# A nanobody against the bacterial protein XisI

The starting design is a 115-residue nanobody set against a largely helical surface of XisI. Residues are numbered sequentially along each chain, not by an antibody scheme.

Target sequence: MPNVVICNTSPLQYLYQLGYLELLLHFYQQVRIAPAVIRELLAHHAQRYPVCDGMEIQELYDTEHDHYQVLLLGWEDLHRVYQCLLHIDVKDGKIRIQEDRTESGVANELVALGVPKYDIVLAFHAPYKRPYTGFAAESS

Starting nanobody: QVQLVESGGALVQPGGSLRLSCAASGFTISDFPLRWYRQAPGKEREWVAGMIKDGGLTSYEDSVKGRFTISRDDARNTVYLQMNSLKPEDTAVYYCNVMDDKDYWGQGTQVTVSS

Structure prediction before any mutation:
């Protein structure tokens, strides 16, 4: 079978011929798919969170800068409630879990949904503790 | 004793279907996120499908979307992978996995898709 003709070949054509296209497409899919998986998971938790009178859940999804949050806010008697239940950022190729107040733990749920452990940083832990979590310690 | 036992692997022609089972004992599967992995000869083990703890979300590797379905039967403490429209590239040993502080794996079941 003849090889693909190289005349006027784009960078994508060269990557395919060297076997890199398969790796590049896999990486692109992981990067592109992760924000959608994060949003679906956060929405799932937001919809199932029990809310009493005077409270509400707000989903704040900044798809431009990849900041995804679920907030609980309202009033409990005379006390203001303003609490982040979930906060996940995508930054520098990593998924950073800044806050997770769920019982199930969203890091393991992201992994179950196809996010590699080495792409997840438990950012609510101090950096020196992260190597002992089984997730990524830092970027890269 | 925590144990996972996969079954249902077989030789099947392209376009065929199989249902894999993963029977769990020593723990309750609905308490954990669940995954299926596969490993073809000479390749690293790759994620195929997953389900979060409450069963409300599932996800699939792109090459199997629309063909494979993960499910579970809590009464039987069993995880399933329904595989339809099988292709030769689906040939692999399939493993189920339960996520906890420590990953629990079965021994795997062989699926071979070949004319």
């Amino acid at each position: 079978m003849p090889n693909v003709v190289i005349c006027n070949t784009s960078p994508l054509q060269y990557l395919y011929q060297l076997g890199y296209l398969e790796l590049l497409l896999h990486f692109y899919q992981q990067v592109r798919i992760a924000p959608a998986v994060i949003r679906e998971l956060l929405a799932h938790h937001a919809q199932r969170y029990p809310v009493c009178d005077g409270m509400e859940i707000q989903e704040l999804y900044d798809t431009e800068h990849d900041h995804y949050q679920v907030l609980l806010l309202g009033w409990e008697d005379l006390h203001r409630v303003y609490q982040c239940l979930l906060h996940i950022d995508v930054k520098d190729g990593k998924i950073r879990i800044q806050e997770d107040r769920t019982e199930s733990g969203v890091a393991n749920e992201l992994v179950a949904l196809g996010v590699p452990k080495y792409d997840i940083v438990l950012a609510f832990h101090a950096p020196y503790k992260r190597p002992y979590t089984g997730f990524a310690a830092e970027s890269s | 004793q925590v144990q996972l036992v996969e079954s249902g692997g077989a030789l099947v022609q392209p376009g065929g279907s199989l249902r894999l089972s993963c029977a769990a004992s020593g723990f309750t599967i609905s308490d954990f996120p669940l995954r299926w992995y596969r490993q073809a000869p000479g390749k690293e083990r790759e994620w195929v499908a997953g389900m979060i703890k409450d069963g409300g979300l599932t996800s699939y590797e792109d090459s199997v979307k629309g063909r494979f379905t993960i499910s579970r039967d809590d009464a039987r403490n069993t995880v399933y992978l329904q595989m339809n429209s099988l292709k030769p590239e689906d040939t692999a040993v399939y493993y189920c996995n339960v996520m906890d502080d420590k990953d629990y794996w079965g021994q795997g079941t062989q699926v071979t898709v070949s004319s």

The binder's P33 and R35 (CDR1) and M99 (CDR3) cover target N108, V111 and A112. In CDR2, I52 and L57 lie against target L41, H44 and L113, while D54 hydrogen-bonds to H44 and forms a salt bridge with R48. The binder's S59 and framework W47 hydrogen-bond to the backbone of target L113 and A112, respectively. All structures and binding outcomes here are computed, not measured. The starting design is the first lead, and every substitution is in the binder.

## Trial 1: G50→E and M99→D

The complex with the G50→E, M99→D variant is predicted to bind far less tightly than the current lead. CDR2's G50 grazes target A112 and L113, and M99 packs against N108, V111 and A112. The variant has no reliable pose. Either new carboxylate could be costly beside these mostly nonpolar residues.

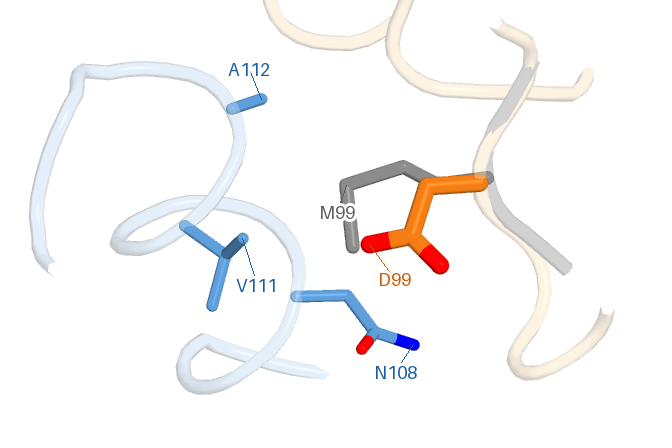
M99→D overlaid on the earlier pose near target N108, V111 and A112, with the old side chain gray, the new one orange and target residues blue. The close-ups each come from a single predicted structure, whose polar contacts are dashed; only those that persist from model to model count as bonds in the text.

## Trial 2: G50→M

With G50→M, predicted binding comes out much weaker than for the current lead. The model finds no convincing placement. Methionine is uncharged, so the likely problem is lack of room beside target A112 and L113.

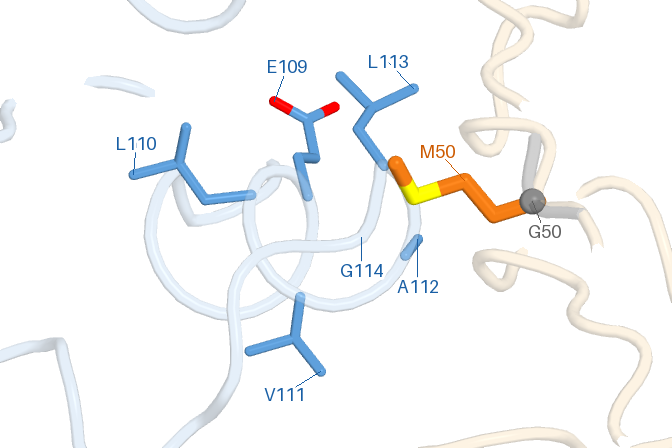
G50→M overlaid on the earlier pose near target A112 and L113.

## Trial 3: I52→V and G56→Q

I52→V and G56→Q, placed in the current lead, shift predicted binding unfavorably. The shorter valine keeps target E109 and L113 but no longer reaches L41 or H44. Glutamine packs on H44 and R48, where glycine only brushed H44. The lost packing may outweigh the gain, though neither substitution is tested alone.

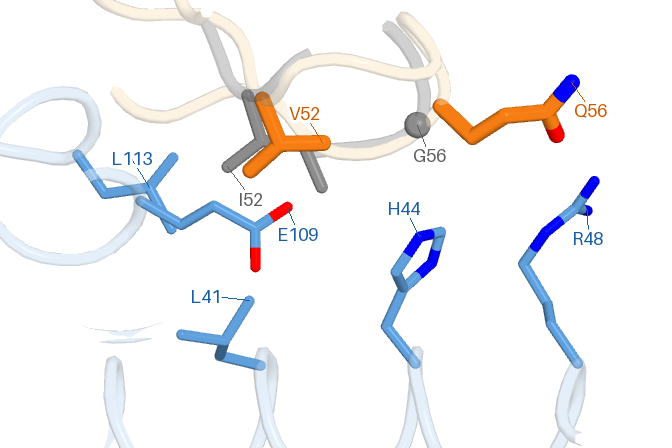
I52→V and G56→Q with target L41, H44, R48, E109 and L113.

## Trial 4: M51→F

The predicted outcome of M51→F is a large loss of binding. This CDR2 methionine scarcely meets target A112, and the variant has no dependable pose. Contacts do not explain the loss; the ring may disturb the nanobody's own packing.

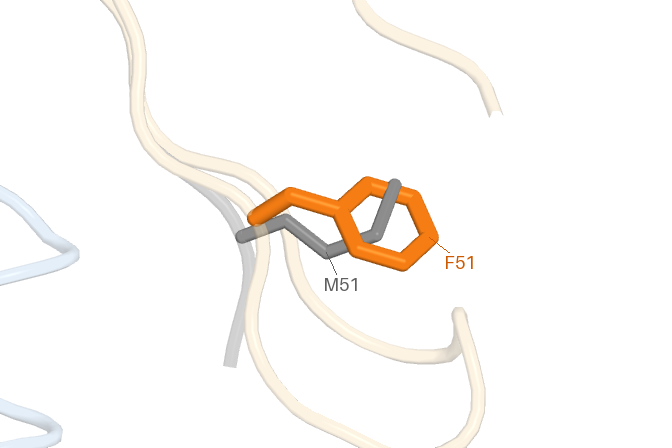
M51→F overlaid on the earlier pose, with no target residue near enough to draw.

## Trial 5: R35→S

With R35→S, the modelled complex seems more tightly bound. Arginine packs on target V111 and A112, whereas serine only skims A112, and the salt bridge from binder D54 to target R48 disappears. Since contact shrinks, the benefit may come from removing a bulky charge from a nonpolar patch. This variant becomes the current lead.

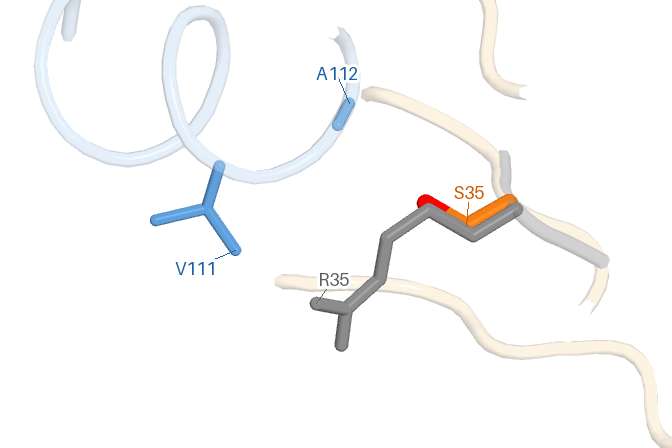
R35→S with target V111 and A112.

## Trial 6: I52→R and M99→F

The I52→R, M99→F variant is predicted to bind far less tightly than the current lead. I52 packs among target L41, H44, E109 and L113, and M99 against N108 and V111. No credible pose remains. A long charged chain or a rigid ring could each fit poorly here.

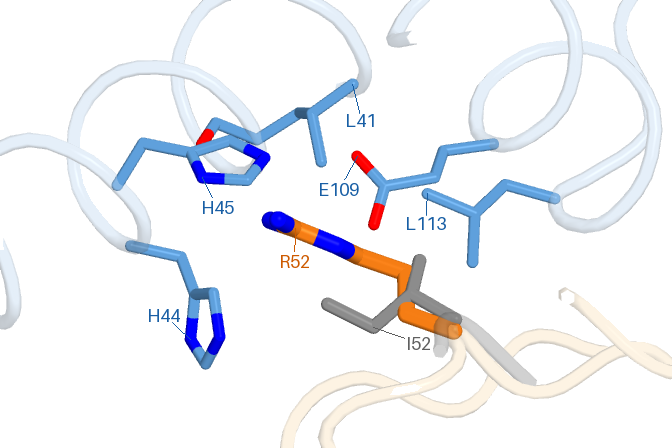
I52→R overlaid on the earlier pose near target L41, H44, E109 and L113.

## Trial 7: S59→A

With S59→A, predicted binding comes out about equal to that of the current lead. Alanine still packs on target L113 but cannot hydrogen-bond to its backbone, suggesting that this bond adds little. The lead keeps serine.

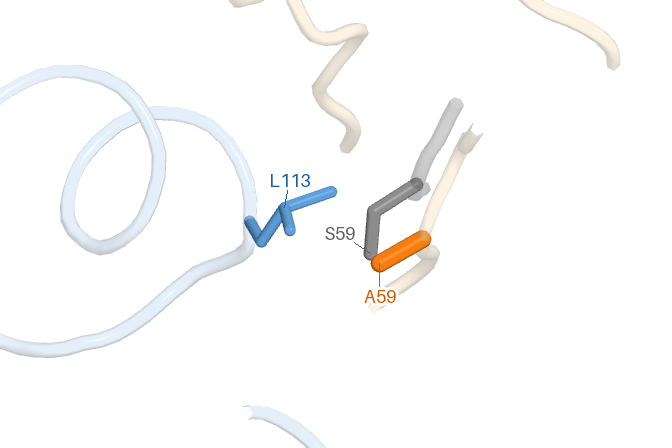
S59→A with target L113.

## Trial 8: G56→S and D101→G

Introducing G56→S and D101→G shifts predicted binding unfavorably. S56 gains a hydrogen bond to target H44, and G101 in CDR3 brushes N108, where aspartate had no steady contact. Binder D54 regains its salt bridge to R48 but stops packing on H44. The contacts offer no clear explanation, though exchanging glycines may alter either loop's shape.

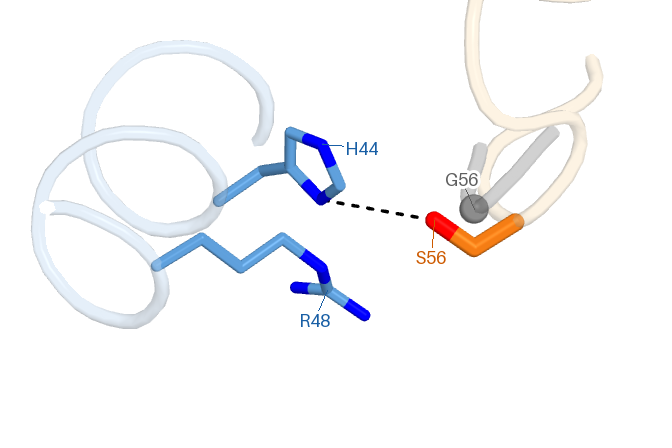
G56→S with target H44 and R48.

## Trial 9: P33→H and D100→S

The predicted outcome of P33→H with D100→S is a gain in binding. Histidine keeps proline's packing on target N108 and E109 and adds A112. In CDR3, S100 makes a backbone hydrogen bond to N108, which aspartate hardly reached, and binder S35 now bonds to the backbone of A112.

Elsewhere, binder I52 loses target L41. Binder D54 exchanges its earlier contacts with H44 for a backbone hydrogen bond and approaches the like-charged E109. A closer fit along target N108 to A112 plausibly outweighs these costs. Both substitutions enter the current lead.

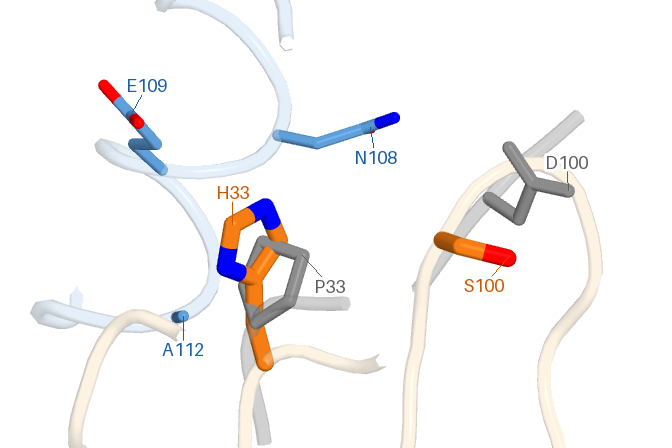
P33→H and D100→S with target N108, E109 and A112.

## Trial 10: G50→R and G55→S

With G50→R and G55→S, the modelled complex seems far more loosely bound. G50 lies by target A112 and L113, and CDR2's G55 lightly touches H44 and R48. The variant cannot be placed with confidence. Crowding at position 50 would suffice, leaving the effect of S55 unknown.

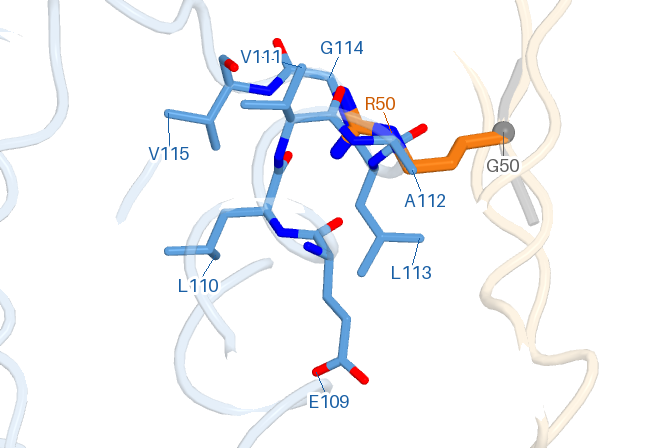
G50→R overlaid on the earlier pose near target A112, L113 and G114.

## Trial 11: L34→E and L57→K

The L34→E, L57→K variant is predicted to bind far less tightly than the current lead. CDR1's L34 makes only glancing contact with target A112, while L57 packs on L41, H44 and L113. The new pose is unreliable. Charge could disrupt that hydrophobic packing or, at position 34, the nanobody's own core.

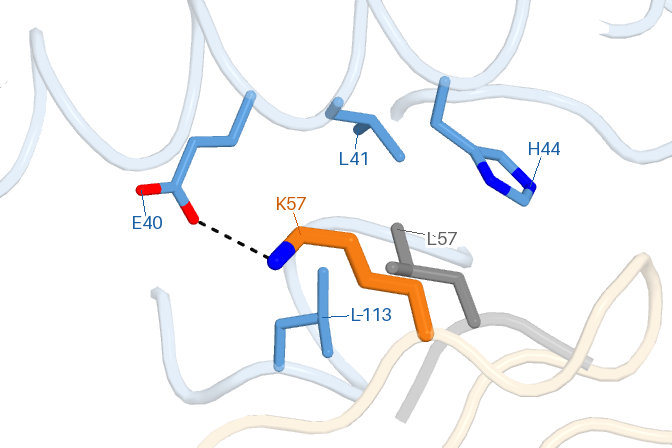
L57→K with target E40, L41, H44 and L113.

## Trial 12: D54→W and L57→H

With D54→W and L57→H, predicted binding comes out much weaker than for the current lead. Tryptophan gives up the backbone bond to target H44 but packs on L41, H44 and E109 and hydrogen-bonds to E109. H57 leaves L41, H44 and L113 to pack and bond with E40, and binder I52 loses H44. The new contacts apparently cannot replace the original aliphatic packing.

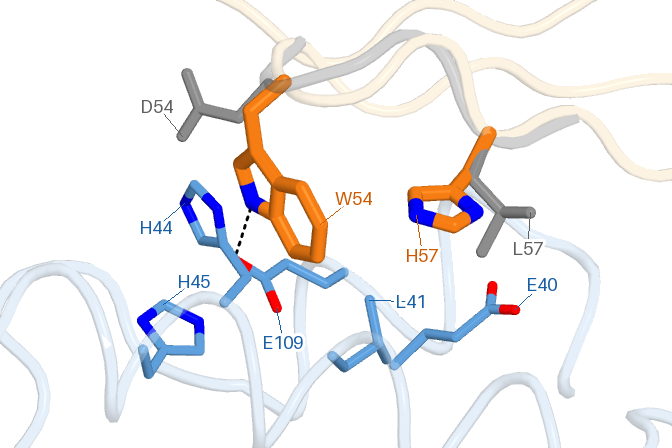
D54→W and L57→H, with the old binder overlaid on the new pose, near target E40, L41, H44 and E109.

## Trial 13: D54→F and G55→L

D54→F and G55→L together shift predicted binding sharply for the worse. Phenylalanine removes the like-charge pairing with target E109, but loses the backbone bond to H44 and finds no steady contact. Leucine, like glycine, only grazes H44 and R48. Binder I52 again loses H44, suggesting that added bulk displaces the loop.

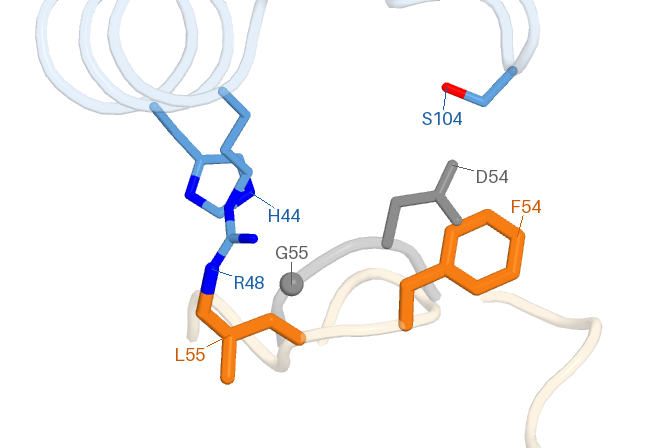
D54→F and G55→L with target H44, R48 and S104.

## Trial 14: G50→K and L57→I

The predicted outcome of G50→K with L57→I is a large loss of binding. No trustworthy pose shows whether isoleucine preserves leucine's packing on target L41, H44 and L113. Lysine crowding A112 and L113 is the likelier cause, given the other results at position 50.

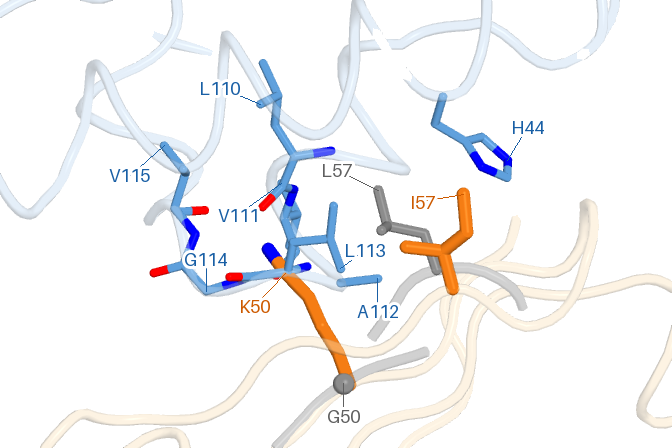
L57→I and G50→K overlaid on the earlier pose near target H44, A112 and L113.

## Trial 15: M99→L and D103→E

With M99→L and D103→E, the modelled complex seems more tightly bound. Leucine keeps methionine's packing on target N108 and V111 but loses A112. Neither acid at position 103 in CDR3 holds a steady target contact. The contacts do not account for the gain, although leucine's lower flexibility may help. Both substitutions join the current lead.

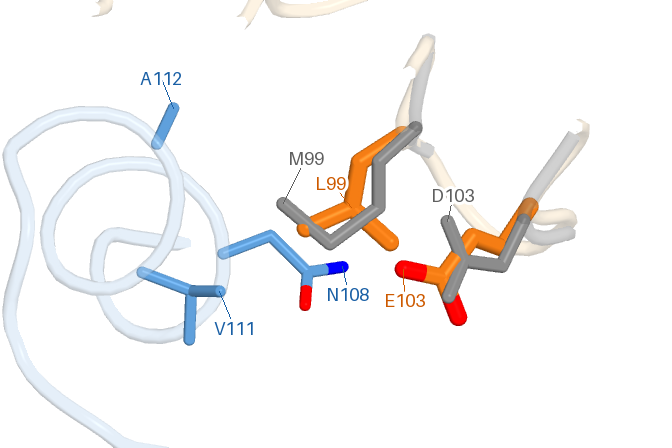
M99→L and D103→E with target N108, V111 and A112.

## Trial 16: G50→I and S100→G

The G50→I, S100→G variant is predicted to bind far less tightly than the current lead, and has no well-defined pose. Isoleucine probably crowds target A112 and L113, while glycine may loosen the CDR3 backbone that bonds to N108.

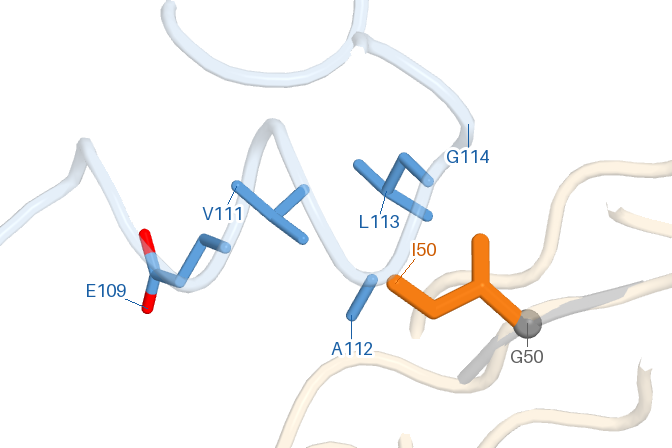
G50→I overlaid on the earlier pose near target A112, L113 and G114.

## What the target asks of a binder

The best design comes from trial 15 and carries P33→H, R35→S, M99→L, D100→S and D103→E. Its interface is modelled with confidence, and its predicted binding is far stronger than at the start.

Final nanobody: QVQLVESGGALVQPGGSLRLSCAASGFTISDFHLSWYRQAPGKEREWVAGMIKDGGLTSYEDSVKGRFTISRDDARNTVYLQMNSLKPEDTAVYYCNVLSDKEYWGQGTQVTVSS

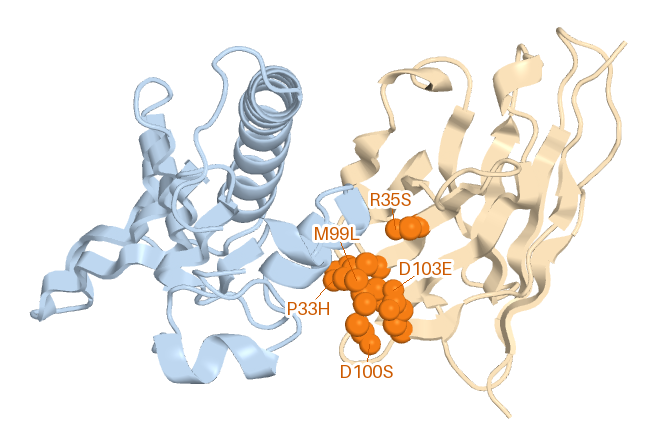
The whole final complex, with the target pale blue, the binder pale orange and side chains that differ from the start as orange spheres.

The predictions favor a close fit along target N108 to G114. Binder H33 and L99 supply packing, a small polar S35 and the untested W47 bond to the backbone of target A112, and the backbone of binder S100 bonds to N108. Only serine 35's benefit is shown in isolation. Aliphatic side chains at binder positions 52 and 57 cover target L41, H44 and L113, with D54 holding H44 through a backbone bond. Serine and alanine serve equally at binder position 59.

The predictions argue most consistently against replacing binder G50, and also disfavor phenylalanine at 51. Less certainly, because the substitutions come in pairs, they discourage charge at binder positions 34, 52, 57 and 99, aromatic bulk at 54 and 99, and replacing the glycines at 55 and 56.